# Greasy Rings in a Basic Frame: A Minibinder Meets a DUF1905 Domain

How does a small protein hold a surface that is oily in the middle and positively charged around the edge? Oily side chains must cover the exposed rings, while acidic ones must answer the lysines and arginines without being stranded against the grease. That is the problem posed by our target, a DUF1905 domain-containing protein from an unclassified Sphingomonas.

Target sequence: MTDSDDPTHEFETALWRWTPEPPAKGSWHFVTIDGEAADAIRALGFERRMLGGARGFGAVRLRASVNGVPFETSAFPQKESGGYLLPVKAAVRKAAGVGEGDLVTIGLWA

The binder is an 88-residue minibinder built mostly of helices.

Starting binder sequence: EEEEFELAVKSPLRFMLRNNGVSVSGGKVTSKEVLTLKSLKETLEEMADHMDDEKNAKKFKKALKKFLKKEKFSDTVSYNEIVKALLQ

Co-folded model of the target and the binder:
Amino acid sequence: MTDSDDPTHEFETALWRWTPEPPAKGSWHFVTIDGEAADAIRALGFERRMLGGARGFGAVRLRASVNGVPFETSAFPQKESGGYLLPVKAAVRKAAGVGEGDLVTIGLWA
Amino acid sequence: EEEEFELAVKSPLRFMLRNNGVSVSGGKVTSKEVLTLKSLKETLEEMADHMDDEKNAKKFKKALKKFLKKEKFSDTVSYNEIVKALLQ
């Protein structure tokens, strides 16, 4: 039994860093979402497409948390696995005290 | 350094296309999916906002503007058009 402010899905996963191939610069941090959480994101995305709110590349905007630190972001599909990638920006990582390779608790409102 | 950031825009595009089941390396695109130019810009700007370094994110957004101006995509953009831009 969860309140409207509690995440609908909560799980632990590893934070990982993505860097483009040289000479491109930059880096991003992601978590991978699979299982029932991914199914929920997919259902949310479908619902929004039915209402005319589709986003590019199948992205689904949602509320999330990392170790209880809330933020809004988009989850991006990864069709080979049937899952989603969720970017975790630097400000959120700093507030949560986490970095590449750490196990983090992800909350989703999907 | 400016050239490196222009290439960095192409890398997120390749990443998103691959994750959508569209391979750039083969040169042939079987997907019939399209998106609006607006949604393409919004998605790439969101990716830039998630870059680890805010200073680099600003440089990325500047390069993105130049890339989109150079490529002159239609208001409705196909994955095929994006792949062609990446293979140039």

On the target, F57 sits on a loop, with W18, W28, F30 and F76 on nearby strands. K25, K79, R55, R61 and R93 supply positive charge. The binder's helices 1 and 2 cover most of this surface. Everything here, structures and binding outcomes alike, is calculated; nothing has been measured in the laboratory.

We take one mutant at a time and compare it with the parent, meaning the best design so far. A mutant replaces the parent only if it is predicted to bind better.

## The basic rim and the F57 face

How does E4Q + D52T + I82V look for binding? In the parent, E4 on helix 1 packs on target P23 and K25 and forms a salt bridge with K25. D52, in a loop, hydrogen-bonds with S27 and H29, packs on S27 and W28, and pairs with R93. I82 on helix 4 only grazes F57.

Prediction: poor; binding deteriorates, and the parent stays. Q4 keeps its packing but not its salt bridge, T52 keeps hydrogen bonds to S27 and H29 but loses R93, and V82 has no steady contact. A plausible cost is the missing negative charge opposite R93, though the three substitutions can't be separated.

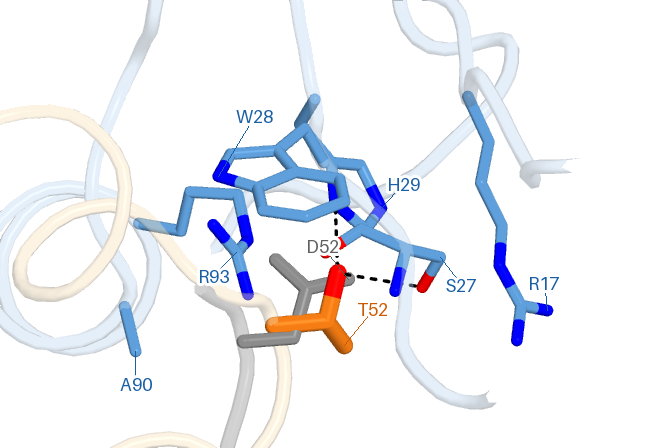
Close-up of D52T, with the old side chain gray, the new one orange and target residues including S27, H29 and R93 blue. These views use one predicted model apiece and draw its polar contacts as dashes; the text goes by what most predictions agree on, which may be fewer bonds.

Assuming the E4L mutant were built, would it beat the parent? This substitution tests E4 alone, with its packing on P23 and K25 and its salt bridge to K25.

Prediction: probably not; they'd be even, so the parent stays. L4 packs on P23 only. The inference is that the salt bridge to K25 adds little here, or that leucine's oily contact makes up for it.

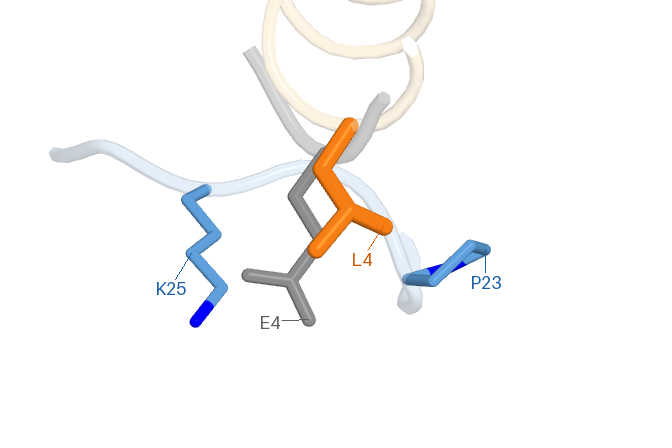
Close-up of E4L beside target residues P23 and K25.

Would E1Y + L40T + T43F be a stronger or a weaker candidate? E1 touches nothing steadily. L40 and T43, both on helix 2, pack on F57.

Prediction: weaker, it seems; the parent is kept. Y1 still finds no partner, T40 merely brushes F57, and F43 packs on both F57 and F76. Elsewhere, the unchanged E4 loses its salt bridge with K25. Threonine is smaller and more polar than leucine, so a thinner cover over F57 is a likely cost, one that F43 doesn't visibly repay.

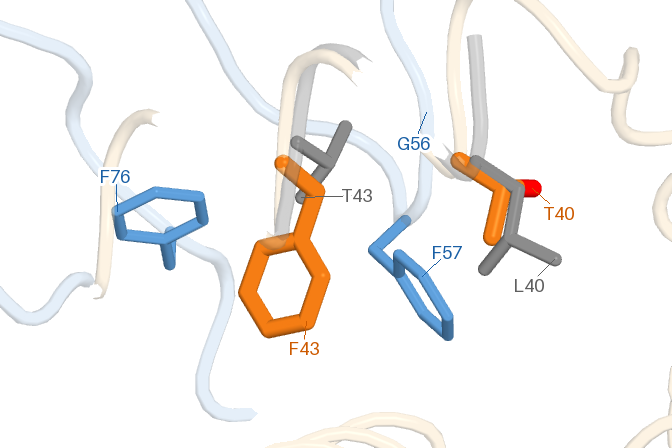
Close-up of L40T and T43F around target residues G56, F57 and F76.

Is the E4K + L17E + H50E mutant a poorer binder than the parent? E4 has the K25 contacts we know. L17 on helix 1 packs on F57, and H50 on helix 2 hydrogen-bonds to T73 and packs on P87 and K89.

Prediction: yes, a poorer binder, and the parent remains. K4 and E17 both lose steady contact, while E50 keeps all of H50's partners. L44 and M47 now pack on F57, but M47 leaves W28. A charged side chain at 17 is a poor match for an oily ring, which may explain part of the loss.

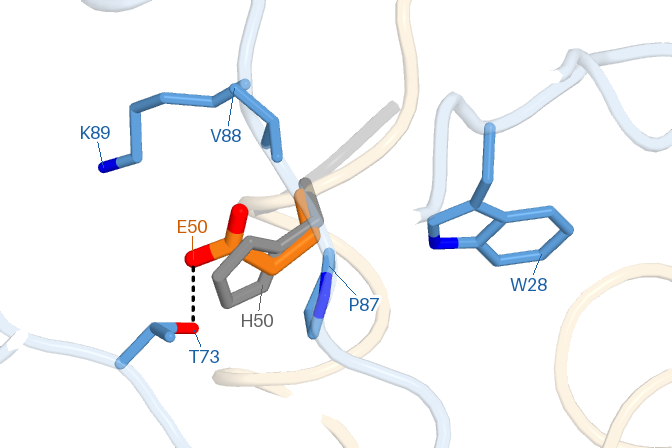
Close-up of H50E near target residues T73, P87 and K89.

True or false: compared with the parent, M16W + M51K + Y79F changes binding very little? M16 on helix 1 and Y79 on helix 4 both pack on F57, and M51, in a loop, packs on G26 and W28.

Prediction: false; binding deteriorates, and the parent stays. W16 only grazes W28 and F30, leaving F57. K51 keeps its packing and adds a hydrogen bond to the backbone of K25, and F79 still covers F57. E4 loses K25, and M47 loses W28. The likeliest weakness is the F57 packing given up at 16, but the mixture proves no single culprit.

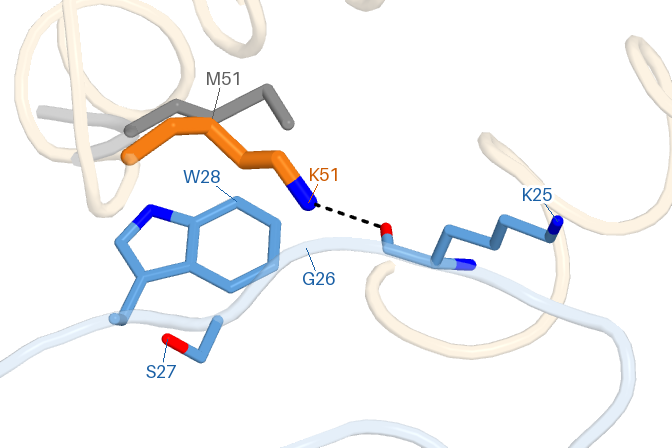
Close-up of M51K near target residues K25, G26 and W28.

Is E4Q, taken by itself, likely to gain or lose affinity? It removes the charge that pairs with K25 but keeps a side chain of similar size.

Prediction: likely neither; affinity probably holds, and the parent is unchanged. Q4 packs on P23 without a steady hold on K25. Neutral leucine and neutral glutamine give the same answer here, which suggests that a negative charge at 4 is dispensable.

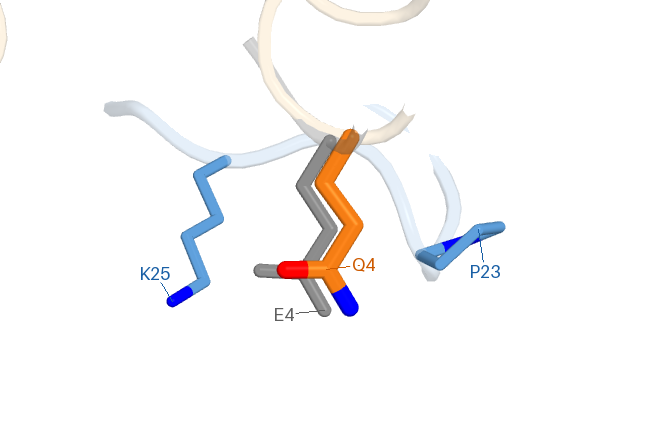
Close-up of E4Q beside target residues P23 and K25.

## Helix 2 over F57, and the loop at S27

How does L40M look for binding? L40 packs on F57, and this is the only substitution.

Prediction: promising; binding improves, and this mutant becomes the new parent. M40 still packs on F57, I82 now joins it there, and M47 lets go of F76. Methionine is longer and more flexible than leucine, so it may fit the ring better, but the contacts explain the gain only in part.

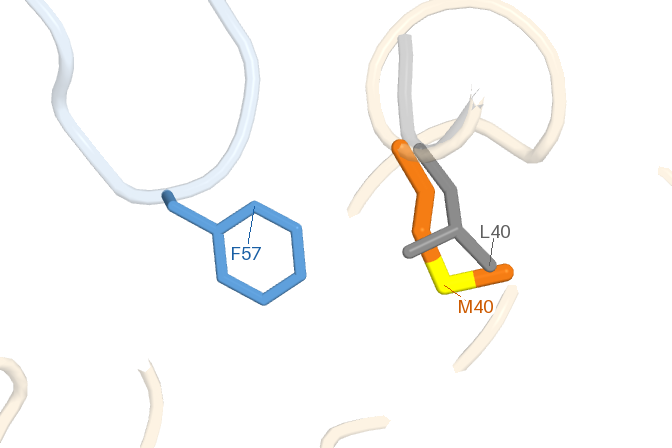
Close-up of L40M against target residue F57.

Assuming E4Q + S11A + M16L were built on this parent, would it come out ahead? In the new parent's model E4 has no steady contact, S11 brushes W18, P20 and A24, and M16 packs on F57 and F76.

Prediction: probably not; it would fall short, and the parent stays. Yet Q4 grazes P23, A24 and K25, A11 packs on P20, L16 keeps both rings, and M47 regains F76. These contacts don't explain the decline.

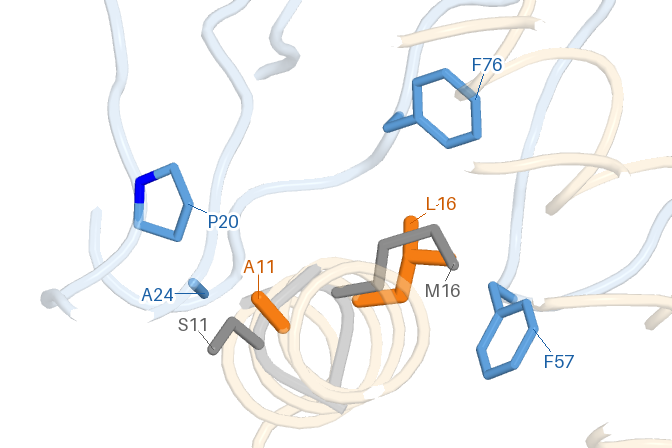
Close-up of S11A and M16L near target residues P20, A24, F57 and F76.

Would L7F + L44E + D52A be stronger or weaker? L7 on helix 1 packs on P23 and A24, and L44 on helix 2 packs on F57. D52 still holds S27, H29 and R93 and packs on W28.

Prediction: much weaker, it seems; the parent is kept. The model settles on no reliable arrangement for this mutant, so there are no new contacts to read. Alanine can't replace D52's charge or its side-chain hydrogen bonds, a likely contributor, but the other two substitutions may share the blame.

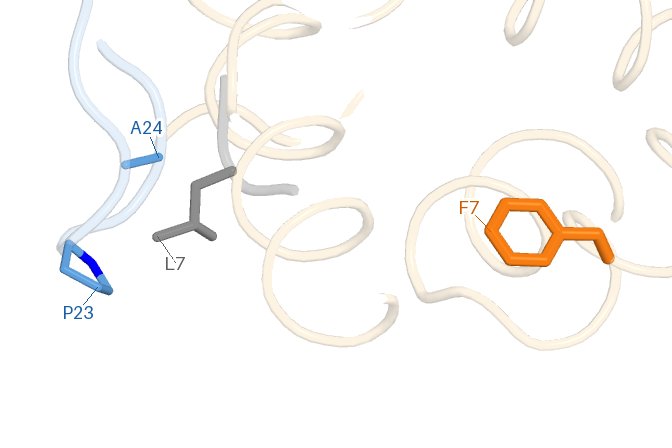
Close-up of L7F, with the mutant laid onto the earlier design's pose, near target residues P23 and A24.

Is F15I + L44V + M47L a poorer binder than the parent? F15 on helix 1 packs on W18, F30 and L85. L44 packs on F57. M47 packs on W28 and bonds to it through its own backbone.

Prediction: yes, a poorer binder, so the parent remains. I15 keeps only W18, and V44 barely reaches F57. L47 keeps its W28 contacts and adds F30 and F76. N19 gains P77, while P12 loses W28. Isoleucine lacks an aromatic ring and covers less here, which may outweigh the gains at 47.

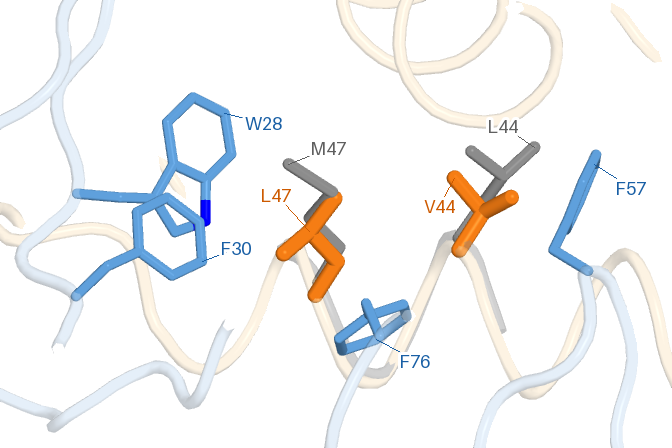
Close-up of L44V and M47L near target residues W28, F30, F57 and F76.

True or false: N19E + M40Y + D52Y changes binding very little? N19 packs on Q78 and pairs backbone to backbone with K79, M40 packs on F57, and D52 has its usual set of partners.

Prediction: false; binding deteriorates, and the parent stays. E19 keeps the K79 pairing, hydrogen-bonds to Q78 and packs on L85; Y40 packs on G56 and F57. But Y52 touches only G26. N20 also loses its hydrogen bond to the backbone of F57, although E33 gains one. The loss of D52's charge and hydrogen bonds is the most visible cost.

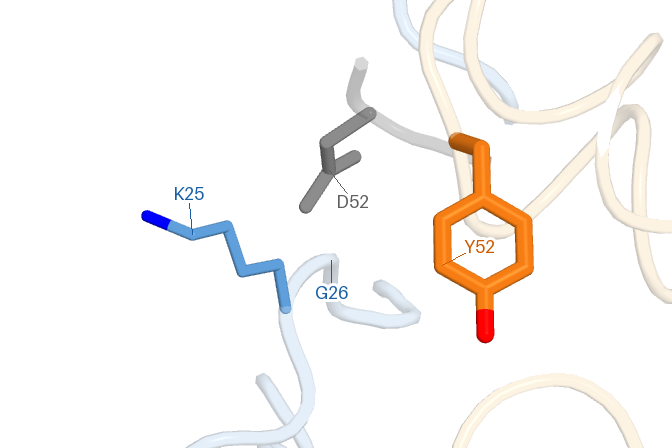
Close-up of D52Y, with the old binder laid onto the new pose, near target residues K25 and G26.

## The turn after helix 1

Is G21W likely to gain or lose affinity? G21 sits in the loop after helix 1 and barely meets K79. Nothing else is changed.

Prediction: likely to lose affinity, and by a large margin; the parent stays. W21 only skims F57 and P77. Meanwhile N20 loses its hydrogen bond to the backbone of F57, and Y79 and I82 lose their packing there. M47 gains F30 and F76, and L35 gains G56. A large ring where glycine had no side chain probably crowds the neighbors that cover F57.

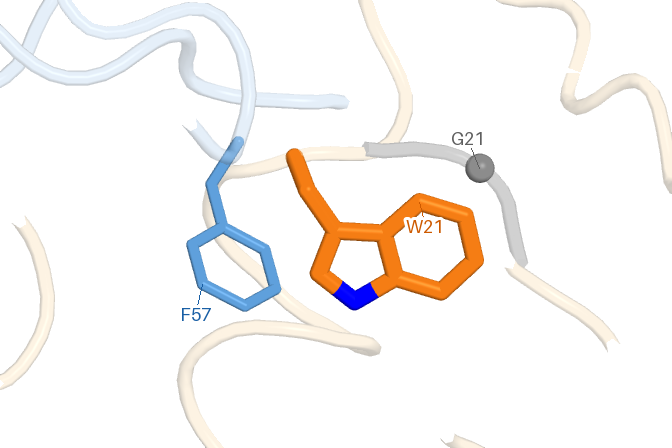
Close-up of G21W, with the old binder laid onto the new pose, near target residue F57.

How does L13S + N20L + E33A look? L13 packs on F57. N20 packs there too and hydrogen-bonds to its backbone, while E33, in a loop, forms a salt bridge with K79.

Prediction: very poor; binding deteriorates sharply, and the parent is kept. S13 and A33 make no steady contact, and L20 keeps the packing without the hydrogen bond. The whole binder shifts: M16 trades F57 and F76 for W28. Three different supports weaken together, so their shares can't be assigned.

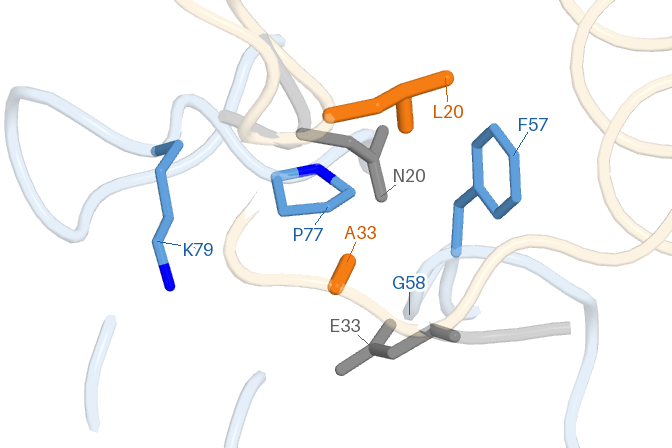
Close-up of N20L and E33A near target residues F57, G58, P77 and K79.

Assuming R18E were built, would it beat the parent? R18 lies on helix 1 but makes no steady contact with the target.

Prediction: probably not; it would fall short, and the parent stays. E18 makes no steady contact either, and the only listed change is that E46 now packs on S74. The contacts don't explain this result.

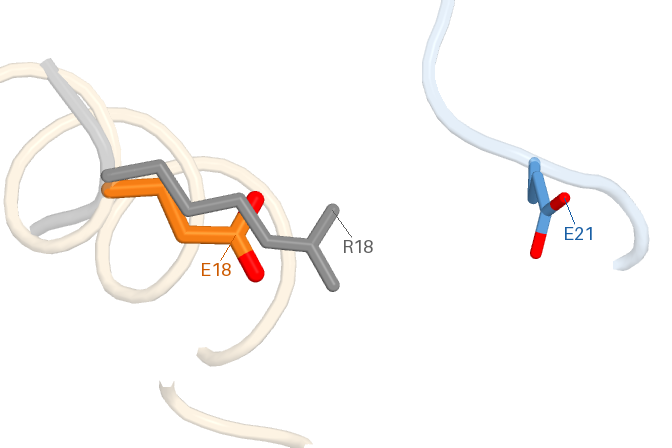
Close-up of R18E near target residue E21.

## Helix 1 against the tryptophans

Would S11G + P12V + H50N be stronger or weaker? S11 brushes W18, P20 and A24, P12 packs on W28, and H50 hydrogen-bonds to T73 and packs on P87.

Prediction: stronger, it seems, and by a large margin; this mutant becomes the new parent. G11 still grazes W18 and P20, V12 packs on both W18 and W28, and N50 keeps P87 but loses T73. E4 gains a backbone pairing with K25, L35 gains G56, and M47 gains F76. Valine's oily contact with both tryptophans is an attractive explanation, but no mutant isolates it.

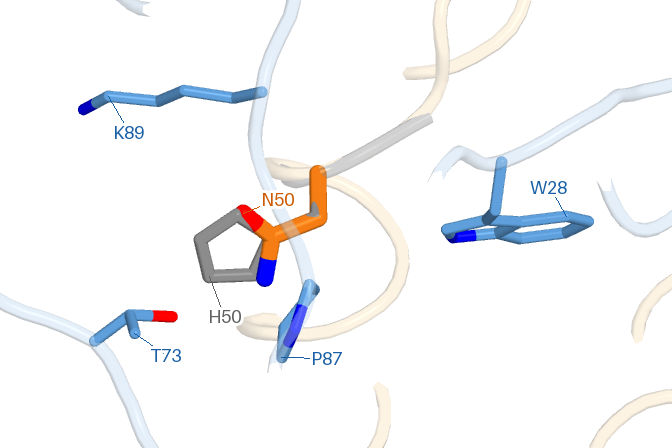
Close-up of H50N near target residues W28, T73, P87 and K89.

Is E4N + F15Y + N19E a poorer binder than this parent? E4 packs on K25 and pairs with its backbone, F15 packs on W18, F30 and L85, and N19 pairs with the backbone of K79.

Prediction: no, an equivalent binder, so the parent stays. N4 keeps its contacts and adds P23, and Y15 keeps all three of its partners. E19 packs on Q78 and hydrogen-bonds to the backbone of K79 and E80, but its charge sits close to that of E80. That repulsion may offset some of the added contacts.

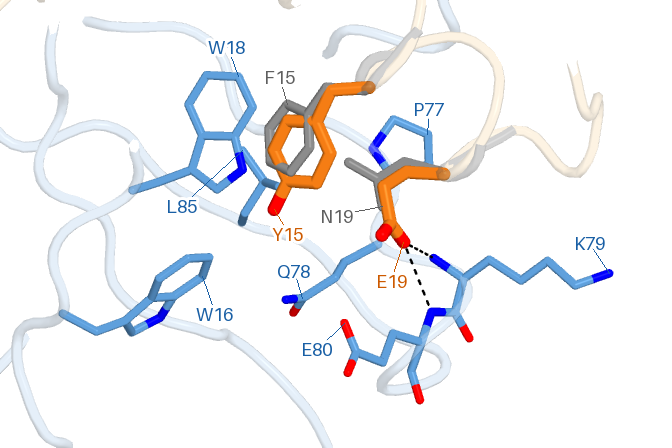
Close-up of F15Y and N19E near target residues W18, Q78, K79, E80 and L85.

The best design overall is therefore the S11G + P12V + H50N mutant, which also carries L40M. It is predicted to bind far better than the starting design.

Final binder sequence: EEEEFELAVKGVLRFMLRNNGVSVSGGKVTSKEVLTLKSMKETLEEMADNMDDEKNAKKFKKALKKFLKKEKFSDTVSYNEIVKALLQ

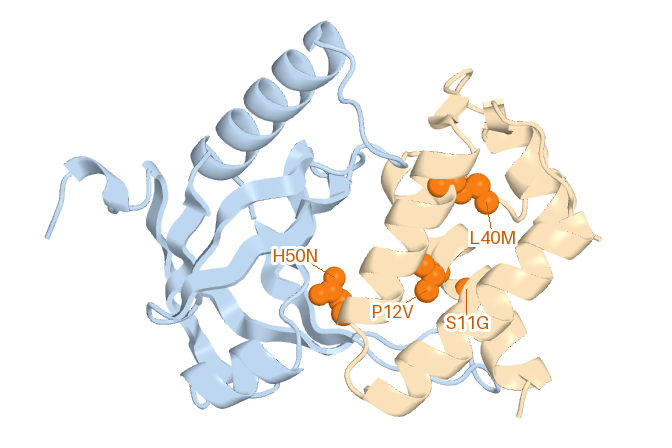
The whole final complex, with the target pale blue, the binder pale orange and the side chains that differ from the start shown as orange spheres.

## What this target wants from a binder

What do the predictions favor? First, broad oily cover over F57, from L13, M16, L35, M40, Y79 and I82, with T43 and N20 alongside. Methionine at 40 has the clearest support, because L40M was tried alone. G21 should stay small: tryptophan there is predicted to be very costly.

Second, oily contact with the strand rings. An aromatic residue at 15 suits W18, F30 and L85: tyrosine appears in a mutant that holds even, isoleucine in one that loses. Valine at 12 belongs to the strongest gain, but shares it with G11 and N50. M47 adds packing on W28 and F76.

Third, acids where they have partners. D52 meets S27, H29 and R93, and every mutant that replaces it is predicted to be worse, though always with other substitutions. E46, never changed, pairs with R55 and R61, and E33 pairs with K79. Position 4 is more forgiving: leucine or glutamine alone makes no predicted difference.

What should be avoided? Charge facing F57, as in L17E or L44E, is a reasonable suspect in mutants that lose, though not a proven one. R18 is best left alone, even without a contact to explain why.